Researcher: How can a binder cover exposed hydrophobic side chains while satisfying the charges beside them? That is the problem at this site on an ARID domain-containing protein from flowering plants (Mesangiospermae).

Target: MSSDNESTPSQATVEMMATSPAKIKEYPEPLASHEVVVKDSSVFWDTLRRFHSIMSTKFMIPVIGGKELDLHVLYVEVTRRGGYEKVVVEKKWREVGGVFRFSATTTSASFVLRKHYLNLLFHYEQVHLFTARGPLLHPIGLFFFLKPSSIDYF

Starting minibinder: SLRDYLREGFQRQEALLEHDAEFVGSEAIRQLMALVAEGMRLVDSDLSNEELKRRIKEIIAQQEPLGQQLKKDFDRQMAEDAKRDGLPYQAQ

Structure prediction before any mutation:
Amino acid sequence: MSSDNESTPSQATVEMMATSPAKIKEYPEPLASHEVVVKDSSVFWDTLRRFHSIMSTKFMIPVIGGKELDLHVLYVEVTRRGGYEKVVVEKKWREVGGVFRFSATTTSASFVLRKHYLNLLFHYEQVHLFTARGPLLHPIGLFFFLKPSSIDYF
Amino acid sequence: SLRDYLREGFQRQEALLEHDAEFVGSEAIRQLMALVAEGMRLVDSDLSNEELKRRIKEIIAQQEPLGQQLKKDFDRQMAEDAKRDGLPYQAQ
């Protein structure tokens, strides 16, 4: 009984999964705690750059209105409100955008902020705020379910 | 209550779909919104809880393929926008 109690794939199985035609990206361990990345901007920037390197995604600091977007402020303001999903559901993107003091003639500022968040911070948030592991979550897939199993509880 | 749970769930779906419509033109959004509207009507109906559960599960089953289509449309739109705007291209 105990000799057959291996819970992990064999070396050959792991190699086959790693060398299959389709590679599935998975979330890494957090590079620092949420408390630290929120409190210390240098840790945030270091871990954000390292995160994009680990994920093999391109990282560039966006420019809005001739000024670099402070991604740390954006991350802090979104995560203090409970994260991307909660900001969307509670319709708080205008409130988040208000922190940046964009001019009244800057159209679609909240749309642009949301796009940058999705491109640069959404997955970082899943790892560093929610400690998510496993395959990457999709922003759409997080938002769509009333689950049949939950309905059955009633 | 069952009806409170369902109403909140559909209200959340509505908010998410309205937000997503700003990023992507997708026929799936229109169809998903129609299903949400039908779900909300059923929640407010005189159906028994047993029949309500059955009808809502049918709606959820119809939402699933539309949700998959919306994911595809979203990813394509985000990739196109990133290339046009000189922003990072998100690899999935």

Modeller: All structures and outcomes here are computed, not measured, and real binding may differ. Each variant is compared with the template, the best design so far. Swaps always name binder residues.

Researcher: Take Leu2→Met/Leu32→Ile/Leu87→His. Leu2 touches target Phe154, Leu87 touches target His116, and Leu32 has no consistent partner.

Modeller: Predicted binding is about the same, so the template stays. Met2 keeps its predecessor's contact, while His87 adds target Pro62 without evident benefit.

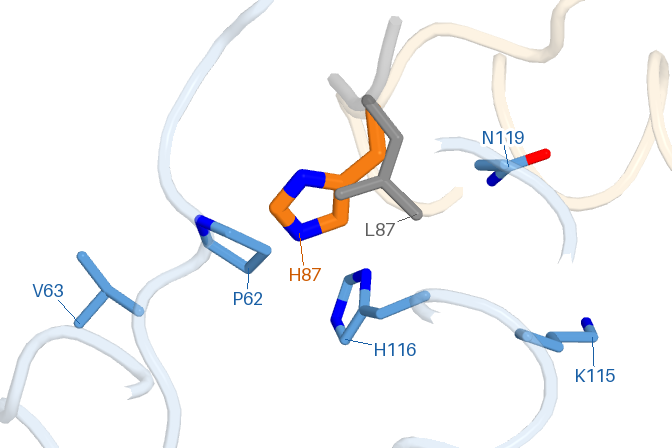
Leu87→His near target Pro62 and His116, with the old side chain gray, the new orange and target residues blue. Dashes in these pictures mark polar contacts in a single prediction; only those that persist from model to model count as bonds in the text.

Researcher: And Phe10→Leu/Phe23→Met/Leu87→Ala? Phe10 meets target Leu146, Phe23 lies against target Phe111, Arg114, Lys115 and Leu118, and Leu87 meets target His116.

Modeller: This is expected to help and becomes the template. Positions 10 and 87 disengage and Met23 loses Leu118, but binder Gln13, Leu16 and His19 gain target Phe145, Leu142 and Tyr84, respectively. Smaller side chains may let the first helix settle differently, though no single swap can be credited.

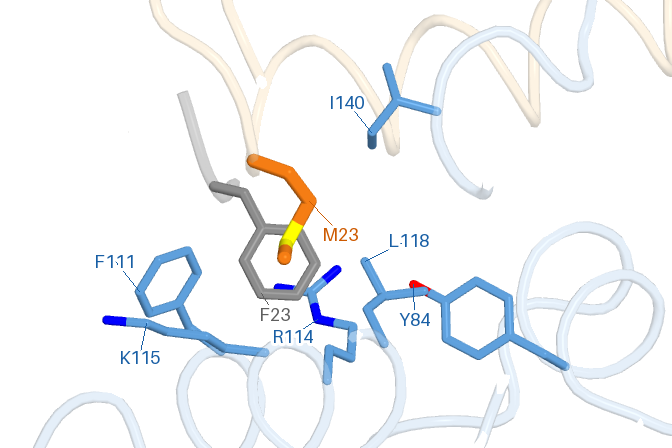
Phe23→Met among target Phe111, Arg114, Lys115 and Leu118.

Researcher: What about Tyr5→His/Met78→Leu? Tyr5 rests on target Leu146 and Phe154, and Met78 on target Lys115.

Modeller: The pair is predicted to weaken binding and is dropped. His5 hydrogen-bonds to target Ser150 but loses Leu146, Leu78 disengages, and the binder shifts. The new bond may not repay the lost nonpolar contact.

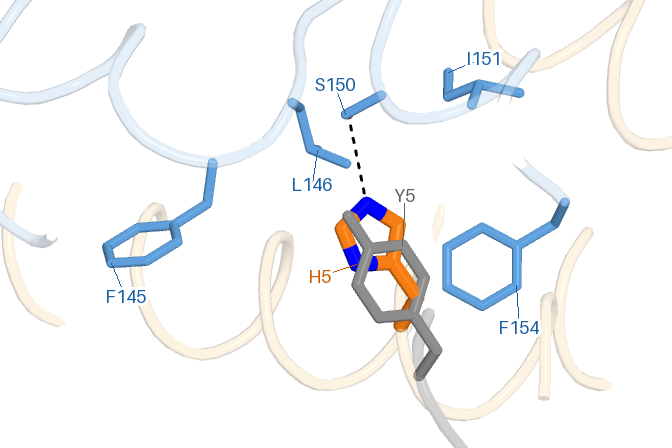
Tyr5→His near target Leu146, Ser150 and Phe154.

Researcher: Consider His19→Asn/Met23→Phe. His19 hydrogen-bonds to target Tyr84 and touches target Val88 and Arg114. Met23 meets target Phe111, Arg114 and Lys115.

Modeller: Binding is predicted to strengthen, and both swaps are kept. Asn19 hydrogen-bonds to both Tyr84 and Arg114, while the restored Phe23 adds target Leu118 and Ile140. The amide seems to suit the polar groups and the ring their nonpolar surroundings; either could explain the gain.

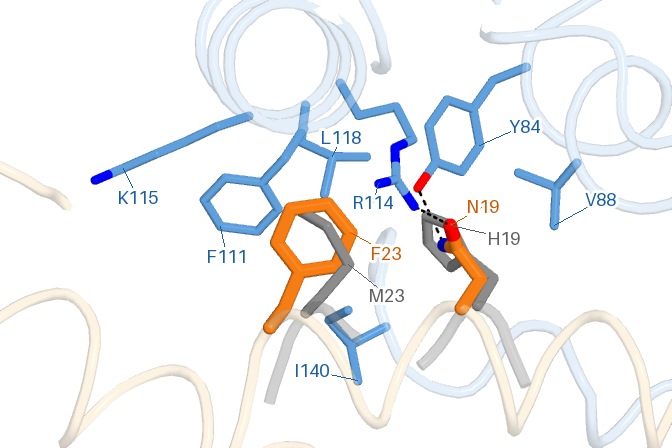
His19→Asn/Met23→Phe with target Tyr84, Arg114, Leu118 and Ile140.

Researcher: Ala15 only grazes target Val88, Val89 and Lys91. What does Ala15→Ser do?

Modeller: It is expected to make little difference, and alanine stays. Serine hydrogen-bonds to Lys91, perhaps merely replacing bonds to water.

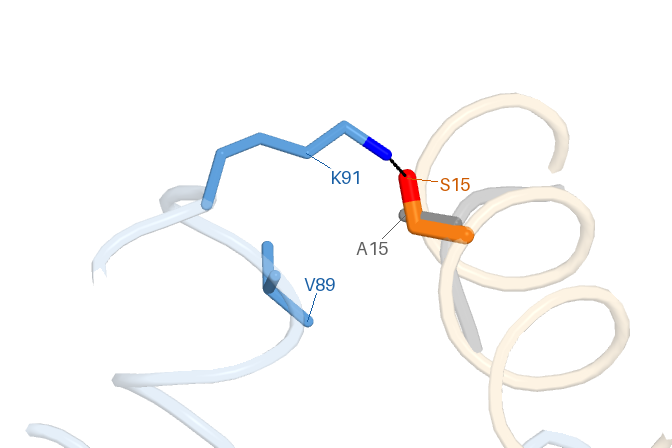
Ala15→Ser beside target Val89 and Lys91.

Researcher: And Ala15→Gly/Glu18→Tyr/Lys71→Asp? Besides Ala15's light contacts, Glu18 forms a salt bridge with target Lys91, and Lys71 leans on target His138.

Modeller: That is expected to hurt badly, so the template stands. Tyr18 touches Lys91 without pairing charges, Asp71 leaves His138, and the binder moves. The lost bridge may matter, as may glycine's tendency to loosen helices.

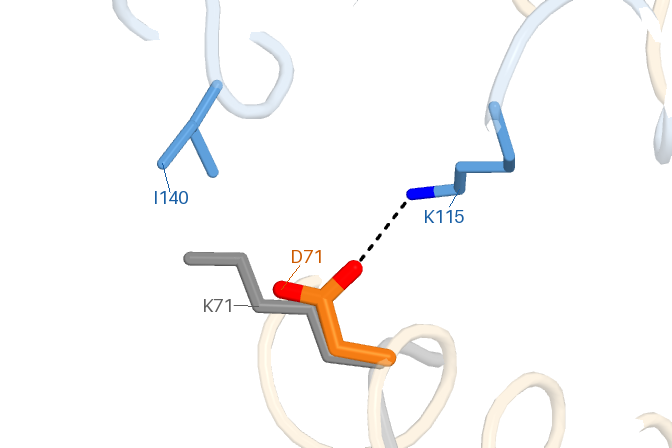
Lys71→Asp near target Lys115 and Ile140, with the old binder overlaid on the new pose.

Researcher: Leu32 now touches target Phe143. How does Leu32→Ile fare alone?

Modeller: The prediction is essentially unchanged, and leucine remains. Isoleucine, similarly sized and nonpolar, keeps that contact.

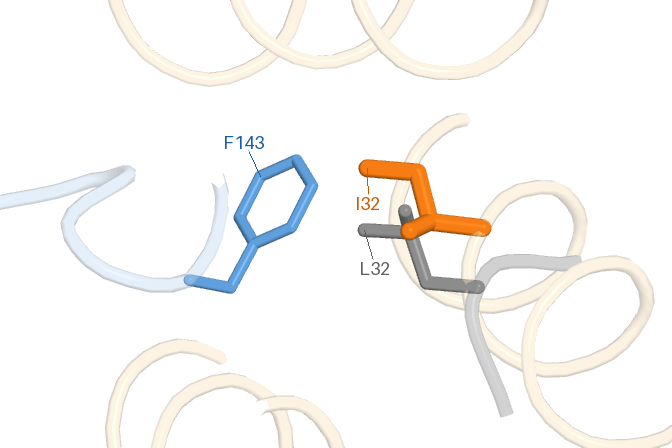
Leu32→Ile beside target Phe143.

Researcher: What of Gly9→Thr/Ile60→Val/Lys71→Ile? Gly9 skims target Phe145 and Leu146, Ile60 meets target Phe144 and Leu146, and Lys71 meets target His138.

Modeller: Together they are expected to be neutral and are not kept. Thr9 settles against Leu146 and Ile71 adds target Ile140, but Val60 loses Phe144. Gains and losses may cancel.

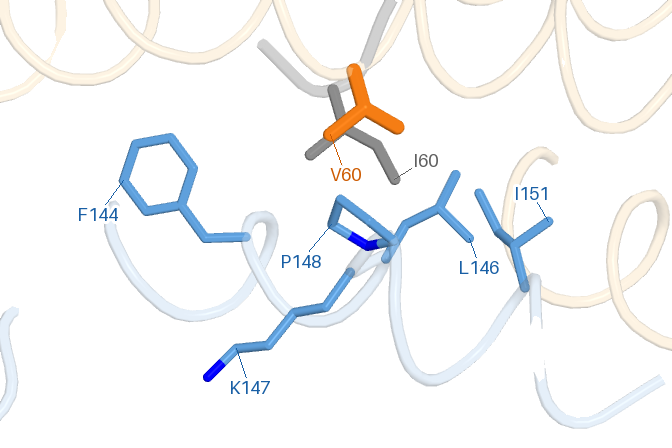
Ile60→Val near target Phe144 and Leu146.

Researcher: And Leu32→Phe, at the contact with target Phe143?

Modeller: Weaker binding is predicted, so leucine stays. The ring still meets Phe143, but binder Gln13 stops lying against that residue and binder Leu16 loses target Phe145. The extra bulk probably disturbs neighboring contacts.

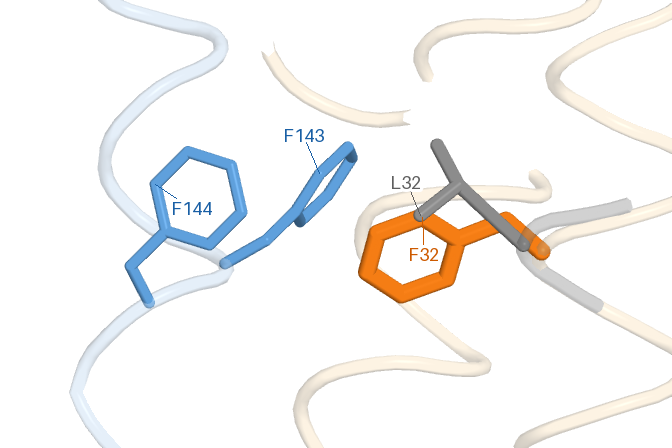
Leu32→Phe beside target Phe143 and Phe144.

Researcher: Take Leu16→Val/Ile60→Tyr. Leu16 spans target Glu85, Val88, Val89, Leu142, Phe143 and Phe145, while Ile60 meets target Phe144 and Leu146.

Modeller: This variant is expected to hurt and is set aside. Val16 only brushes the two valines, and Tyr60 trades Phe144 for target Ile151. Valine looks too short, although tyrosine may share the blame.

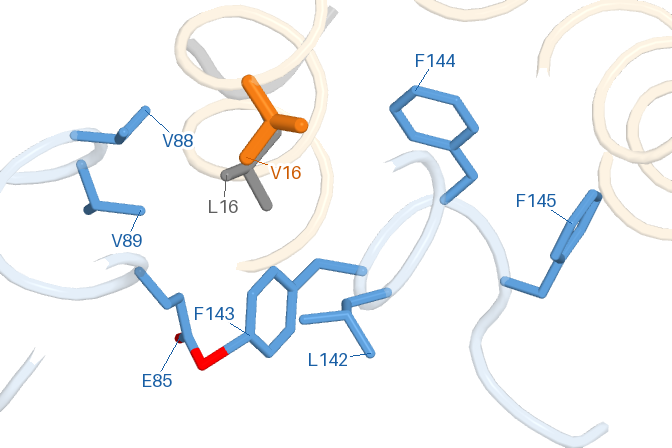
Leu16→Val among target Val88, Val89, Leu142 and Phe145.

Researcher: What about Asn19→Ile/Lys53→Leu? Asn19 hydrogen-bonds to target Tyr84 and Arg114. Lys53 touches target Ile151 and hydrogen-bonds to the backbone of target Phe154.

Modeller: Predicted binding weakens sharply, and neither is kept. Both replacements still touch the target, but those hydrogen bonds vanish. Nonpolar contact apparently cannot replace them at one or both positions.

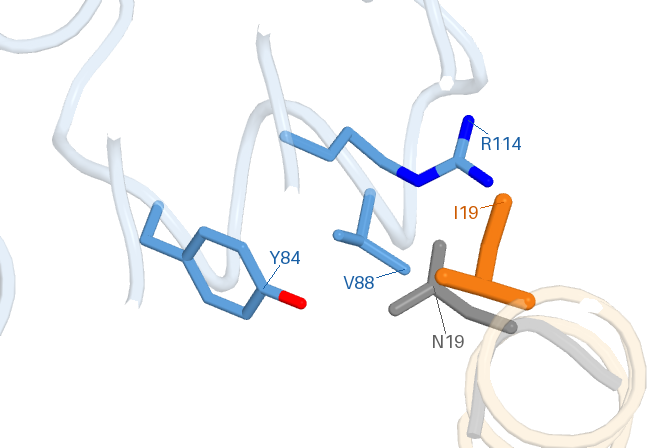
Asn19→Ile near target Tyr84, Val88 and Arg114.

Researcher: And Tyr5→Phe, where the ring meets target Leu146 and Phe154?

Modeller: Little change is expected, so tyrosine remains. Phenylalanine keeps both partners and also touches target Ser150 and Ile151, suggesting that the hydroxyl is dispensable.

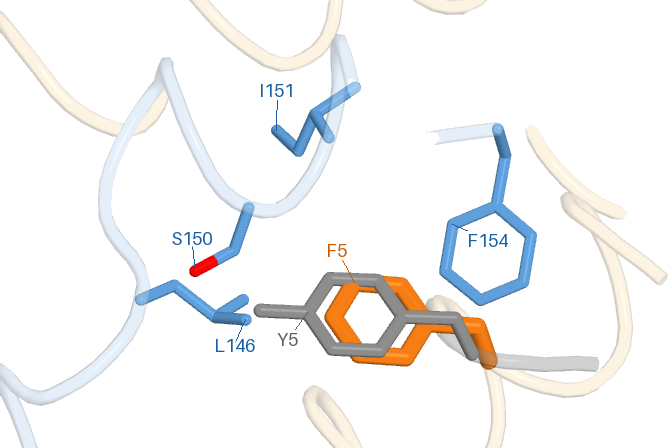
Tyr5→Phe with target Leu146, Ser150, Ile151 and Phe154.

Researcher: Asp20 touches target Ile140 and hydrogen-bonds to the backbone of target Gly141. What does Asp20→Phe do?

Modeller: It is predicted to strengthen binding and joins the template. The ring gives up the bond and covers target Pro139 and Ile140. This hydrophobic patch probably suits a ring better than a charge, even though binder Leu16 loses target Glu85, Val88 and Val89.

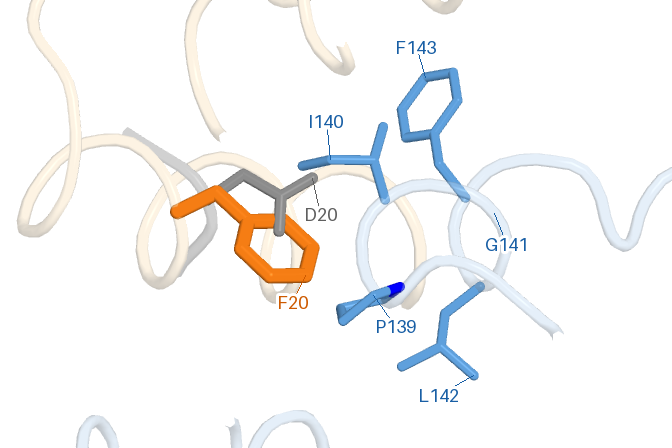
Asp20→Phe beside target Pro139, Ile140 and Gly141.

Researcher: Consider Lys53→Ile/Gln63→Tyr. Lys53 still bonds to target Phe154, and Gln63 rests against target Phe143.

Modeller: These swaps are expected to hurt, leaving the template unchanged. Ile53 keeps target Ile151 but loses the backbone bond, Tyr63 only skims target Leu142 and Phe145, and the binder shifts. Losing that bond again accompanies a setback, though neither variant isolates it.

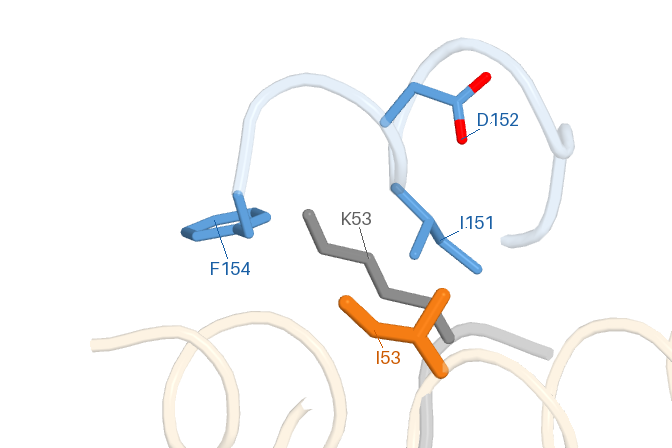
Lys53→Ile near target Ile151, Asp152 and Phe154.

Researcher: And Arg12→Glu/Gln68→Lys/Asp81→His? Arg12 and Asp81 form salt bridges with target Glu85 and Lys115, respectively, while Gln68 has no regular partner.

Modeller: The prediction is weaker binding, so none is adopted. Glu12 puts a negative charge near Glu85, His81 touches Lys115 without a bridge, and Lys68 stays free. Poorer charge matching is the likely cause.

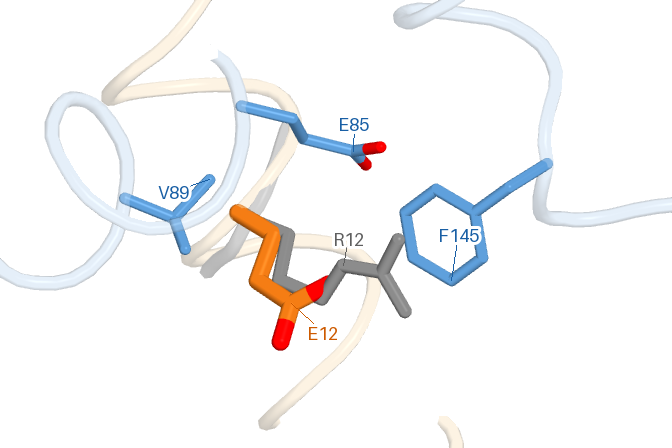
Arg12→Glu near target Glu85, Val89 and Phe145.

Researcher: What of Arg12→Ile/Phe20→Leu? Besides its bridge, Arg12 touches target Val89 and Phe145, and Phe20 covers target Pro139 and Ile140.

Modeller: The pair is expected to hurt and is dropped. Ile12 keeps the nonpolar contacts without the bridge, and Leu20 reaches only Ile140. Either loss could be responsible.

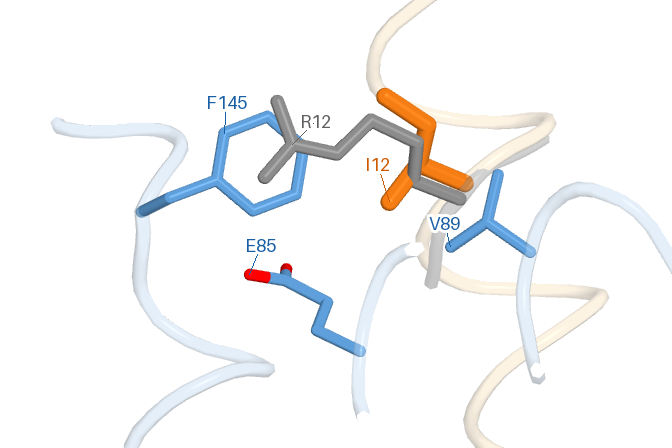
Arg12→Ile near target Glu85, Val89 and Phe145.

Researcher: Which design comes out best?

Modeller: The one carrying Phe10→Leu/His19→Asn/Asp20→Phe/Leu87→Ala. It is predicted to bind far better than the start, with a confidently modelled interface.

Final design: SLRDYLREGLQRQEALLENFAEFVGSEAIRQLMALVAEGMRLVDSDLSNEELKRRIKEIIAQQEPLGQQLKKDFDRQMAEDAKRDGAPYQAQ

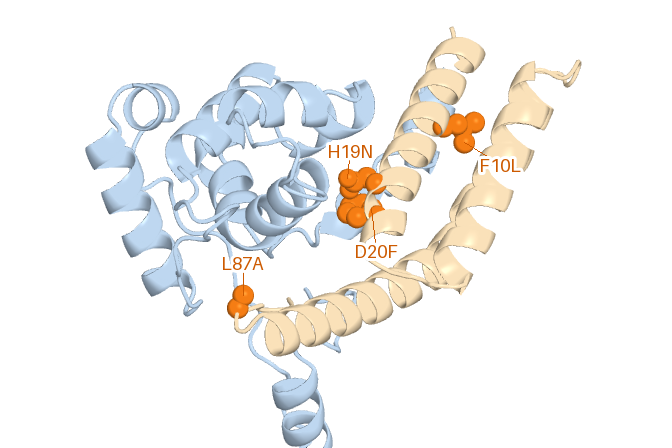
The final complex, with the target pale blue, the binder pale orange and side chains changed from the start as orange spheres.

Researcher: So what does this target want from a binder?

Modeller: The predictions favor hydrophobic coverage with well-placed polar partners. The clearest case is binder Phe20 over target Pro139 and Ile140. They also favor Phe23 against target Phe111 and Leu118, tyrosine or phenylalanine at binder position 5, leucine at 16, and leucine or isoleucine at 32 against target Phe143.

The polar preferences are less certain because they come from combined swaps: Asn19 for target Tyr84 and Arg114, Lys53 for the backbone of target Phe154, and binder Arg12, Glu18 and Asp81 opposite target Glu85, Lys91 and Lys115. The predictions argue against making these partners nonpolar, placing an acid at binder position 12, shortening Leu16 or crowding position 32 with a ring.